Target, the archaeal phosphoribosylformylglycinamidine synthase subunit PurS: MARASNGKFLVQVIIENKPYINDPEGETIHRDLVVKGGYSDVKAVRSAKMLKMTVNAGSEKEAEKTVQKLCEELRIFNPVVSNCTIKAQKAD

Starting antibody Fv, heavy and light variable domains: VH: EVQLVESGGGLVQPGGSLRLSCSASGFTFDDFYMHWVRQVPGKGLVWISFTSNDGGSTAYADSVRGRFIISRDNAKNTLYLEMNNLRGEDTAVYYCARDAGILGDWGQGTLVTVSS VL: DIQLTQSPDSLAVSLGERATINCKSSQSLYNILRNRSFLNWYQQRPGQPPRLLIHWASSRASGVPDRFSGSGFGTDFTLTITSLQAEDVAIYYCQQDLTTRLTFGQGTKLEIK

This is the structural model for those sequences.
């Protein structure tokens, strides 16, 4: 049951490949930039995409549920190969 | 090998109810969204309903909203469609389909006939 | 909902010749985050469930012969079958999955002339 919004939340959506799925962008950054730049103590690089959404909602949990639903319904990520991590906090 | 087997179809009178099942095997069921799609004999494919991998999100075609309920039991690897207040236009073959980012895996279908 | 209109509704083509089926969408099927057009093609032979042929407008599914090809972007898409064979007699559907609310074209019946 949706309620009238009394709050504004910043919701961070992080989309990244599951650990056992290759991340070619991260591998290229690690090999061709970081290691070649002299930072060989960095043993791995993984990349992710972050979306920041401003959401009107009655609570953090309501904001997270709204964003979870839209990510699934609008095919923002492929759940077979990627993780979608959602965290809300009160805006300003 | 991905397998999807629908069951529960049959003959039912208008206003009646049926519950369809789709038994899944050969893959990790709760990693995938699932859909129901129907086809009136001799006619085209029509999407009916969707559920997310944990069942938390659902959607329905307008023609069945309020009458059909999609659900899943991930412990039993089974997708369900509860069909209520059935009408003649609901007569169709009902397919379940696995959404792996595309609908590449379909069951054989189960026939529902709504007739007096 | 996103409407898909196929043309023609039916066609007859001689063995070994080329068949072309068009699909037009009421809105763009391009997903900028995935960098793909979410338009798929299915083949359905009598008494069988649909078989995926093409996904993302132009990618052939596993086991699909290379005489099947897809093209297009945004709203206008084409399925092409070259060197038509007897087993290609079927109904062909385009389908969009831009969201989880799917729609299908009305179908195109392909026959041997």
């Amino acid at each position: 049951m949706a309620r009238a919004s009394n709050g504004k939340f910043l919701v961070q959506v992080i989309i990244e490949n599951k650990p056992y799925i290759n991340d070619p962008e991260g591998e290229t950054i690690h090999r061709d930039l970081v290691v070649k730049g002299g930072y060989s103590d960095v043993k791995a690089v993984r990349s992710a995409k972050m979306l920041k959404m401003t959401v009107n909602a009655g609570s953090e949990k309501e904001a997270e549920k709204t964003v979870q639903k839209l990510c699934e319904e609008l095919r923002i990520f492929n759940p077979v190969v990627s993780n979608c991590t959602i965290k809300a906090q009160k805006a300003d | 090998e991905v397998q999807l087997v629908e069951s529960g179809g049959g003959l039912v009178q208008p206003g009646g109810s049926l519950r369809l099942s789709c038994s899944a095997s050969g893959f990790t069921f709760d990693d995938f969204y699932m859909h129901w799609v129907r086809q009136v004999p001799g006619k085209g494919l029509v999407w009916i309903s969707f559920t997310s991998n944990d069942g938390g999100s659902t959607a329905y075609a307008d023609s069945v909203r309020g009458r059909f309920i999609i659900s899943r039991d991930n412990a039993k690897n089974t997708l369900y469609l509860e069909m209520n207040n059935l009408r003649g236009e609901d007569t169709a073959v009902y397919y379940c389909a696995r959404d792996a980012g595309i609908l590449g895996d379909w069951g054989q279908g189960t026939l529902v006939t709504v007739s007096s | 909902d996103i409407q898909l209109t196929q043309s023609p509704d039916s066609l007859a083509v001689s063995l070994g010749e080329r068949a072309t089926i068009n699909c037009k969408s009421s809105q763009s099927l391009y997903n900028i985050l995935r960098n793909r057009s979410f338009l798929n093609w299915y083949q359905q032979r009598p008494g069988q469930p649909p078989r995926l042929l093409i996904h993302w407008a132009s990618s052939r599914a596993s086991g699909v012969p290379d005489r099947f090809s897809g093209s297009g972007f945004g709203t206008d898409f084409t399925l092409t079958i070259t060197s038509l064979q007897a087993e290609d007699v079927a109904i062909y559907y385009c389908q969009q999955d831009l969201t989880t609310r799917l729609t299908f074209g009305q179908g195109t019946k392909l026959e041997i002339k």

The site on PurS centred on helical Glu72, Glu73 and Leu74 and the following loop, Arg75 to Val80. Around it lay Lys65, Lys69, Lys49, Leu51, Lys18 and Tyr20. Antibody residues are labelled heavy or light and numbered sequentially along each chain, and unlabelled residues belong to the target. Every structure and binding outcome here was computed, and none was measured.

In the starting model, heavy Asp99 formed a salt bridge with Arg75, light Phe38 lay against that arginine, and the backbone of light Asp97 hydrogen-bonded to it. Heavy Tyr33 rested on Glu72 and Pro79, and heavy Phe32 on Val80. Glu72 also had a hydrogen bond from heavy Ser57 and a like-charged neighbour in heavy Asp54. Light Leu33 met Lys49 and Ile76, light Thr99 met Leu74, and light Thr100 paired backbone to backbone with Glu73.

Round 1 combined heavy Y33V, F50M and S57T, and computed binding went down. The variant could not be placed reliably, so its contacts were unknown. Valine in CDR-H1 lacked the ring that had spanned Glu72 and Pro79, a plausible cost, but this could not be separated from the two CDR-H2 substitutions near Glu73 and Glu72.

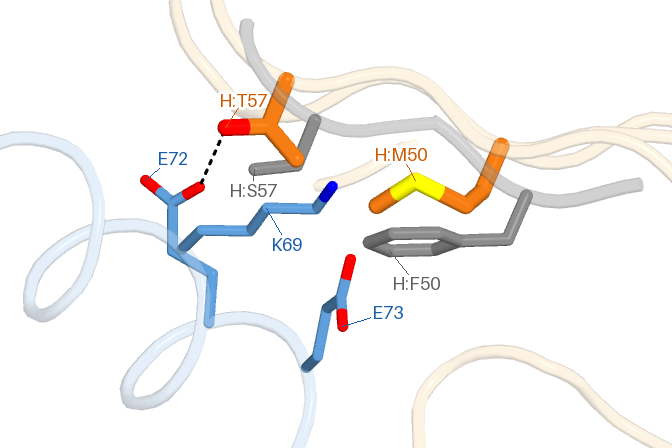
Heavy S57T and F50M near Lys69, Glu72 and Glu73, with old side chains gray, new ones orange and target residues blue. In every panel, a dashed line is a polar contact in that particular model; the text follows the consensus of the predictions, so the two can differ.

In round 2, heavy H35Q and S57Y with light T99W underperformed in silico. Heavy His35 had grazed Arg75, while heavy Ser57 and light Thr99 had been small side chains against Glu72 and Leu74. Two large rings may have crowded the helix, though no dependable model emerged to show it.

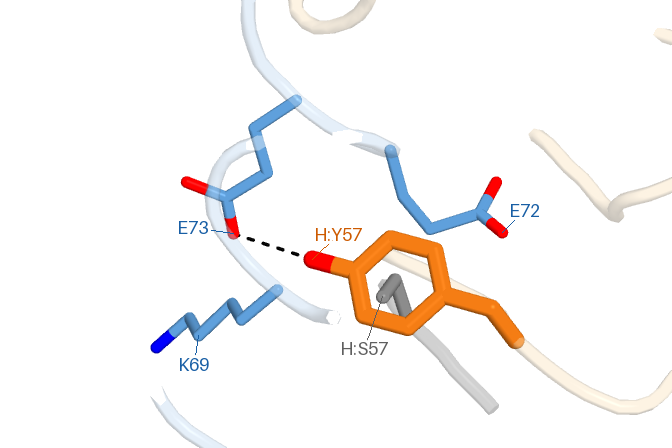
Heavy S57Y beside Lys69, Glu72 and Glu73.

Heavy Y33R, S52R and D99E lowered computed binding in round 3. Arginines near Glu72 offered complementary charge in principle, but the set also removed the ring on Pro79 and lengthened the acid that paired with Arg75. The binding geometry was too uncertain to tell these effects apart.

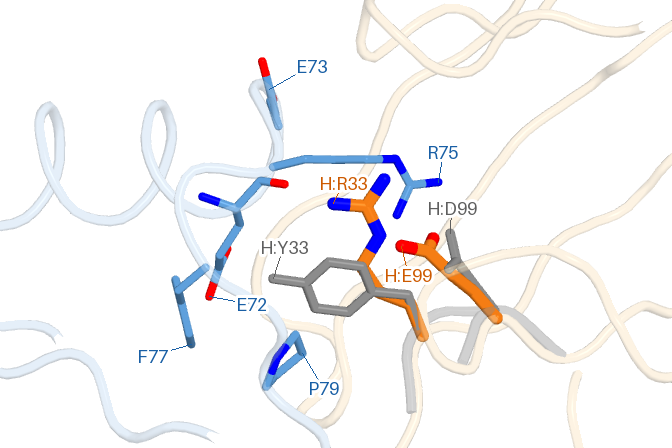
Heavy Y33R and D99E near Glu72, Arg75 and Pro79, with the variant laid onto the earlier design's pose.

Round 4 made heavy D99E alone, and it too underperformed the starting design in silico. Glutamate kept the charge of this CDR-H3 residue and added just one methylene, yet the complex no longer modelled reliably. This suggested that the Arg75 salt bridge depended on reach as well as charge.

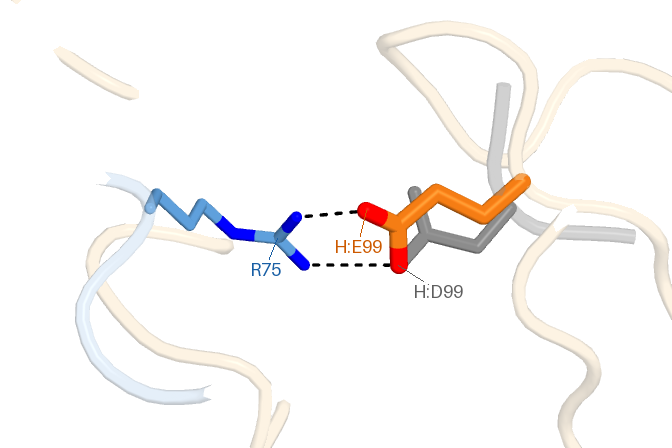
Heavy D99E beside Arg75.

With light L98D in round 5, computed binding fell. The CDR-L3 leucine had only brushed Leu74 and Arg75, and the variant had no trustworthy placement, so contacts did not explain the drop. Another acid beside light Asp97, or the loss of a hydrophobic side chain, may have unsettled the loop.

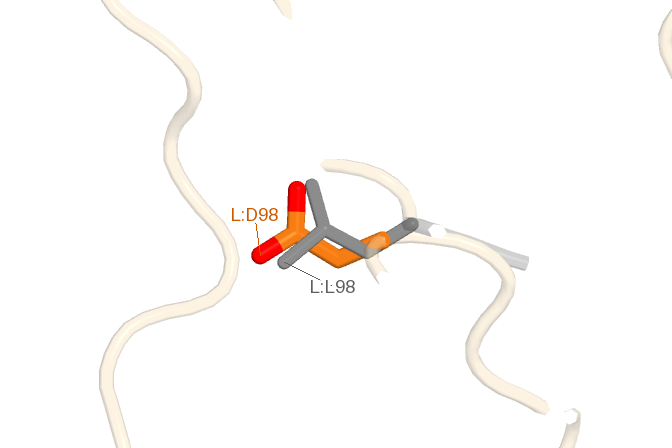
Light L98D laid onto the earlier design's pose, with no target residue close enough to draw.

Round 6 took heavy S57Y by itself and left computed binding about level. The serine's hydrogen bond to Glu72 gave way to a ring lying along Gln68, Lys69 and Glu72. Heavy Tyr33 switched from resting on Glu72 to hydrogen-bonding with it, and heavy Asp54 no longer sat close to that acid. The gains and losses apparently cancelled, and the substitution was not kept.

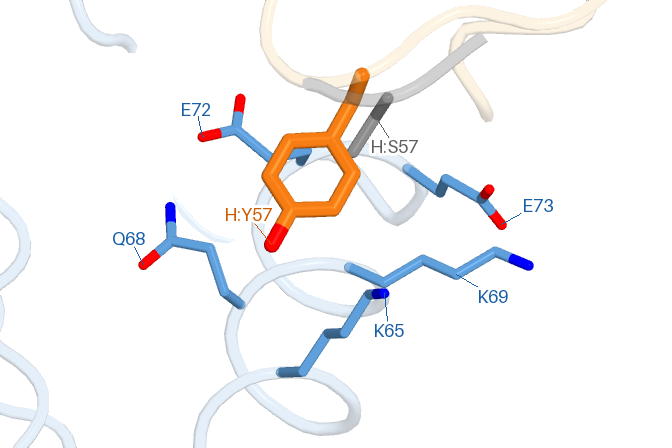
Heavy S57Y among Lys65, Gln68, Lys69, Glu72 and Glu73.

Round 7 brought together heavy Y33N, heavy D99P and light T100V, which underperformed in silico. Proline could not form the salt bridge to Arg75, asparagine offered less surface to Pro79, and valine removed a hydroxyl beside Glu73. Without a credible model of the complex, the loss could not be assigned to any one of them.

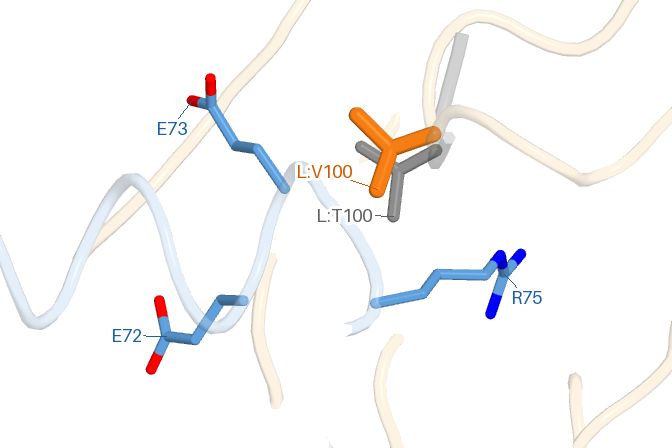
Light T100V near Glu72, Glu73 and Arg75, with the variant laid onto the earlier design's pose.

In round 8, light R34Q raised computed binding. The CDR-L1 arginine had hovered over Arg75 to Asn78 with only glancing contact, whereas glutamine hydrogen-bonded to the backbone of Arg75. A neutral amide probably suited this spot because it could satisfy the exposed backbone without bringing a second positive charge near Arg75. This variant became the best design so far.

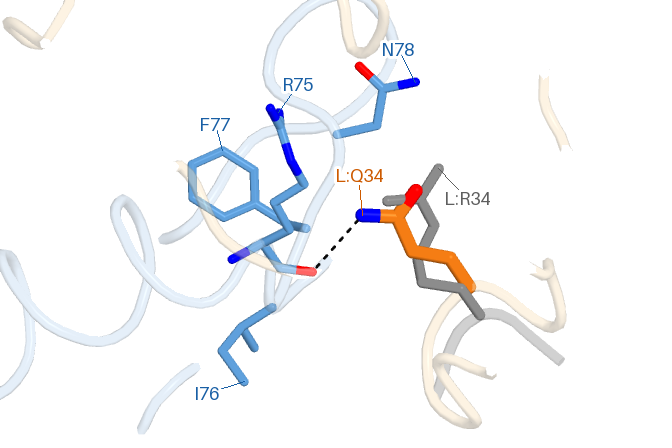
Light R34Q beside Arg75, Ile76, Phe77 and Asn78.

Heavy D99E returned in round 9, now alongside light Gln34, and computed binding went down. This time the model retained the salt bridge to Arg75 and even lost the like-charge contact between heavy Asp54 and Glu72. The contacts therefore did not account for the result, although the repeat strengthened the case for the shorter acid.

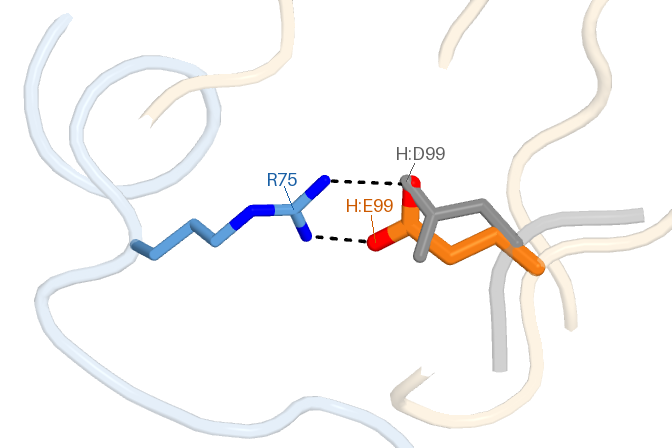
Heavy D99E and the target's Arg75.

Light D97A, in round 10, outperformed the best design so far in silico and was carried forward. This CDR-L3 position bonded to Arg75 through its backbone, which alanine did equally. A hydrogen bond from light Thr100 to the Glu73 backbone disappeared, though their backbone-to-backbone pairing remained. No new contact explained the gain. One possibility was that the carboxylate had been costly to bury while making no salt bridge.

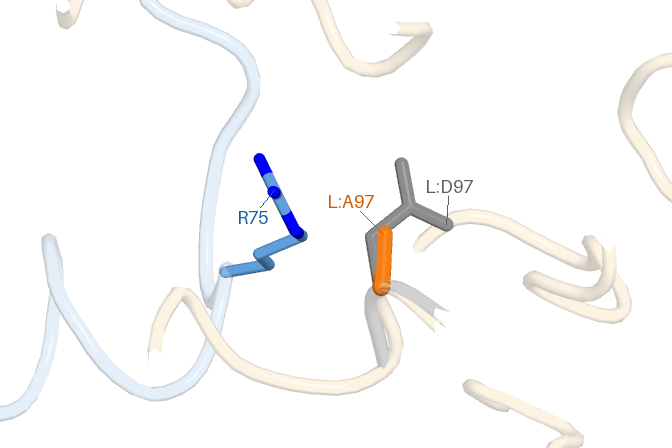
Light D97A beside Arg75.

Round 11 joined heavy F50K to light T99Y and T100W, and computed binding dropped steeply. The tryptophan spread across Glu72 to Arg75 and Pro79 and hydrogen-bonded to the backbones of Cys71 and Leu74. The tyrosine stayed on Leu74, and the lysine only skimmed Glu72. Other contacts appeared, including light Leu33 on Leu51, but heavy Tyr33 lost its contact with Glu72 and heavy Thr58 its backbone bond to Lys69. The added bulk may have displaced the heavy chain, or the lysine may have been poorly accommodated.

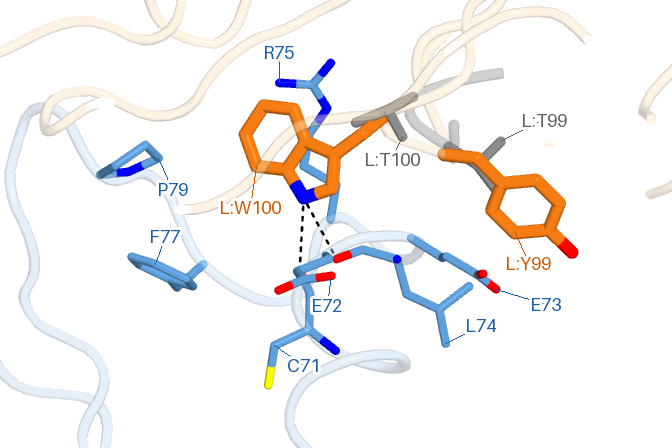
Light T100W and T99Y against Cys71 to Arg75, Phe77 and Pro79.

Computed binding went up in round 12 with heavy F32Y, heavy S57T and light T100V, and all three were kept. Heavy Tyr32 still covered Val80. Heavy Thr57 preserved the hydrogen bond to Glu72 and, with its extra methyl, also lay against Lys69 and Glu73. Light Val100 maintained the backbone pairing and packing with Glu73, while light Leu33 reached Leu51. These near-matches in shape seemed to refine the fit, though their shares were unknown. Two had appeared in the underperforming sets of rounds 1 and 7, a reminder that a combination says little about each member.

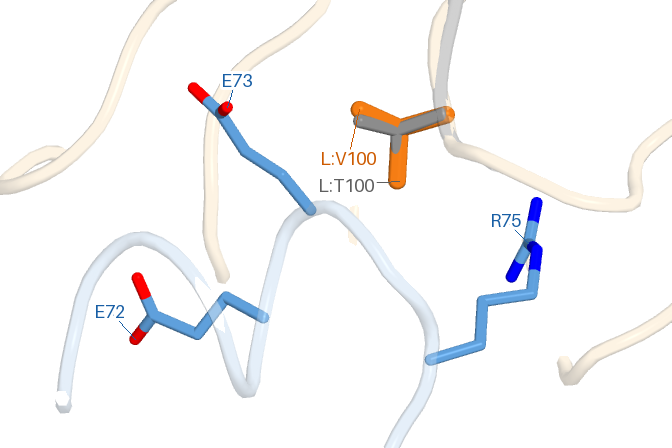
Light T100V beside Glu72, Glu73 and Arg75.

The round 13 set, heavy Y33H, S52A and D99A, underperformed in silico by a wide margin. It put a smaller ring where tyrosine had met Glu72 and Pro79, removed a hydroxyl near Glu72, and deleted the charge paired with Arg75. Losing that salt bridge was a likely contributor, but the variant's position on the target was unresolved.

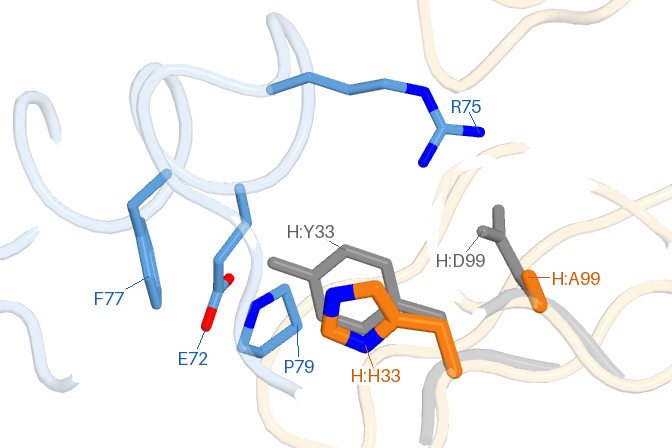
Heavy Y33H and D99A near Glu72, Arg75 and Pro79, with the variant laid onto the earlier design's pose.

Round 14 comprised heavy Y33N with light F38L and L102I, and computed binding declined. Heavy Asn33 only grazed Pro79, light Leu38 lost steady contact with the target, and light Ile102 stayed at the fringe of Arg75. Light Asn31 and Gln34 both lost their hydrogen bonds to the Arg75 backbone, and light Leu33 left Leu51. New heavy-chain contacts with Glu72, Asn78 and Pro79 did not compensate. Removing two aromatic rings together appeared to loosen the hold on the target's loop.

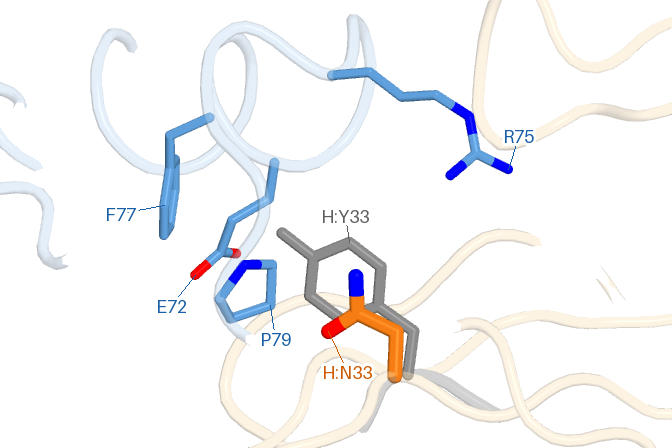
Heavy Y33N near Glu72, Arg75, Phe77 and Pro79.

Light R36K, S59T and L98F made no appreciable difference to computed binding in round 15 and were dropped. The first two, in CDR-L1 and CDR-L2, had no consistent target contact before or after. Light Phe98 touched Leu74 and Arg75 as faintly as leucine had.

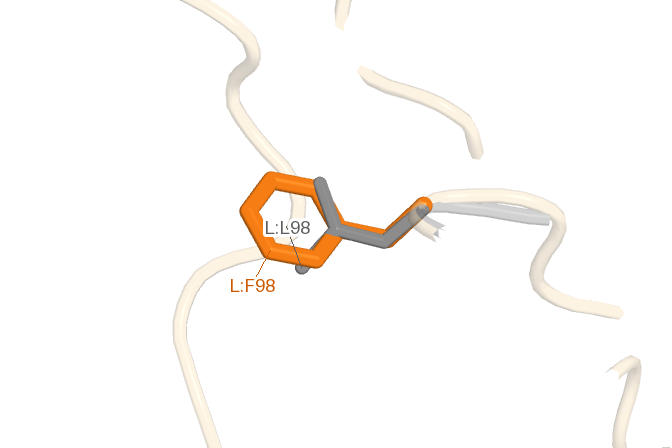
Light L98F, with no target residue close enough to draw.

In round 16, heavy S52T and A100M with light F38L sent computed binding sharply down. Heavy Thr52 pressed on Glu72, but heavy Met100 reached Asn78 and Val80 no better than alanine had. Light Leu38 kept only a trace of the ring's contact with Arg75, and heavy Asp31 lost a salt bridge to Lys18. Added packing from heavy Phe50 on Glu73 and light Val100 on Arg75 did not offset this. Light F38L had now featured in two losses, which cast suspicion on it without isolating it.

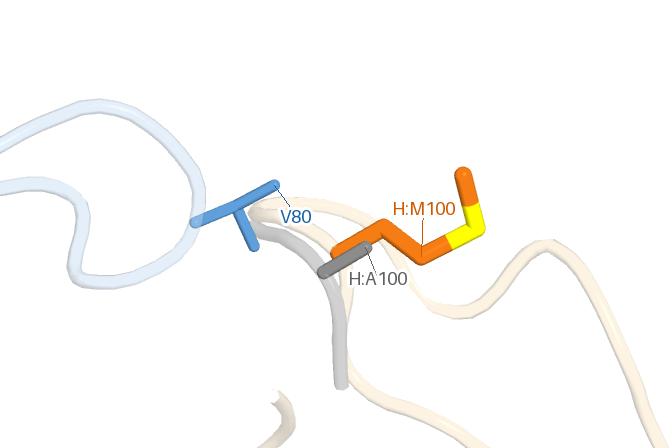
Heavy A100M near Val80.

Round 17 tested light L98F alone, and it performed about the same in silico, so leucine stayed. Contact with Leu74 and Arg75 remained marginal. Set beside round 5, this suggested that the position accepted either hydrophobic side chain more readily than an acid.

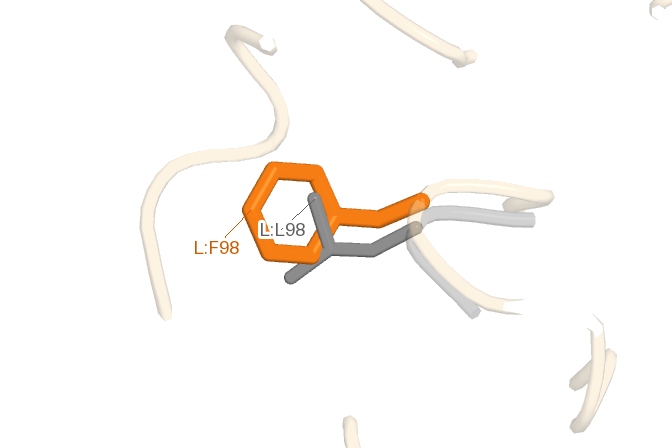
Light L98F on its own, with no target residue near enough to be shown.

Round 18 introduced heavy N53T, G56E and I102Y, and the variant outperformed the best design so far in silico. In CDR-H2, heavy Thr53 settled against Pro79, which asparagine had only brushed, and heavy Glu56 came into slight contact with the oppositely charged Lys65. Heavy Tyr102, like the isoleucine before it, had no steady target contact. Closer packing on the proline was the most visible change, but no variant separated the three, and all were kept.

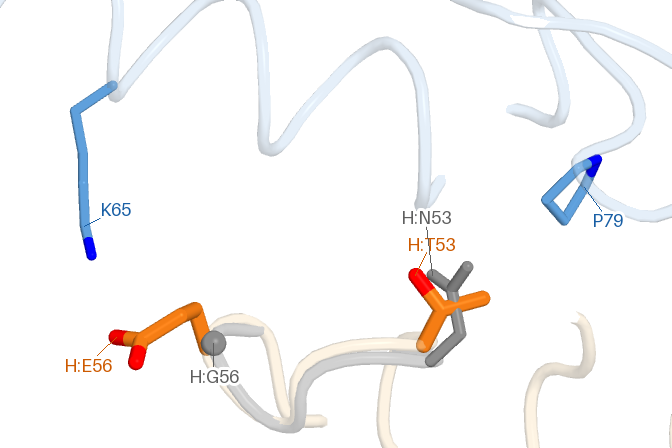
Heavy N53T and G56E with Pro79 and Lys65.

The round 18 variant was the best overall, with a confidently modelled interface and far better computed binding than the start. It carried heavy F32Y, N53T, G56E, S57T and I102Y, and light R34Q, D97A and T100V.

Final design: VH: EVQLVESGGGLVQPGGSLRLSCSASGFTFDDYYMHWVRQVPGKGLVWISFTSTDGETTAYADSVRGRFIISRDNAKNTLYLEMNNLRGEDTAVYYCARDAGYLGDWGQGTLVTVSS VL: DIQLTQSPDSLAVSLGERATINCKSSQSLYNILQNRSFLNWYQQRPGQPPRLLIHWASSRASGVPDRFSGSGFGTDFTLTITSLQAEDVAIYYCQQALTVRLTFGQGTKLEIK

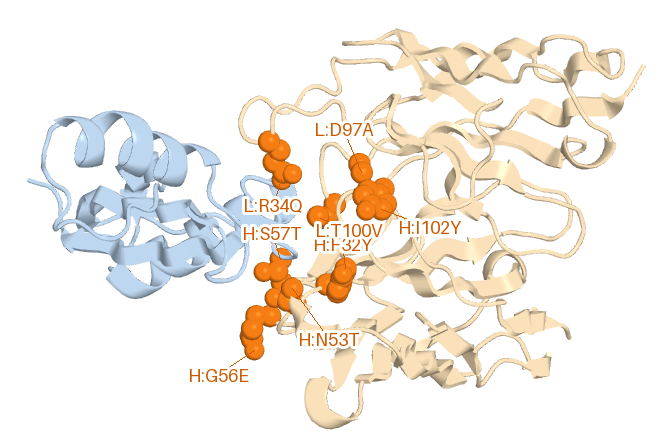
The whole final complex, with the target pale blue, the binder pale orange and side chains that differ from the start as orange spheres.

The predictions favored a binder built around Arg75. That meant aspartate at heavy 99 for the salt bridge, a phenylalanine at light 38 against the side chain, and a small neutral residue at light 97 bonding through its backbone. Light Asn31 and Gln34 supplied amides for the Arg75 backbone, with the glutamine also reaching that of Phe77. The two isolated gains, light R34Q and D97A, each removed a charge near this arginine.

Around that centre, the models favored aromatic rings at heavy 32 and 33 over Val80, Pro79 and Glu72, along with light Leu33 on Lys49, Leu51 and Ile76 and heavy Asp31 paired with Lys18. Compact branched side chains at heavy 53, heavy 57 and light 100 suited Pro79, Glu72 and Glu73, although that evidence came from combinations.

The predictions argued against glutamate at heavy 99 and aspartate at light 98. They also disfavored every set that replaced heavy Tyr33 or light Phe38, or put large rings at light 99 or 100, even when the model showed more contact with PurS.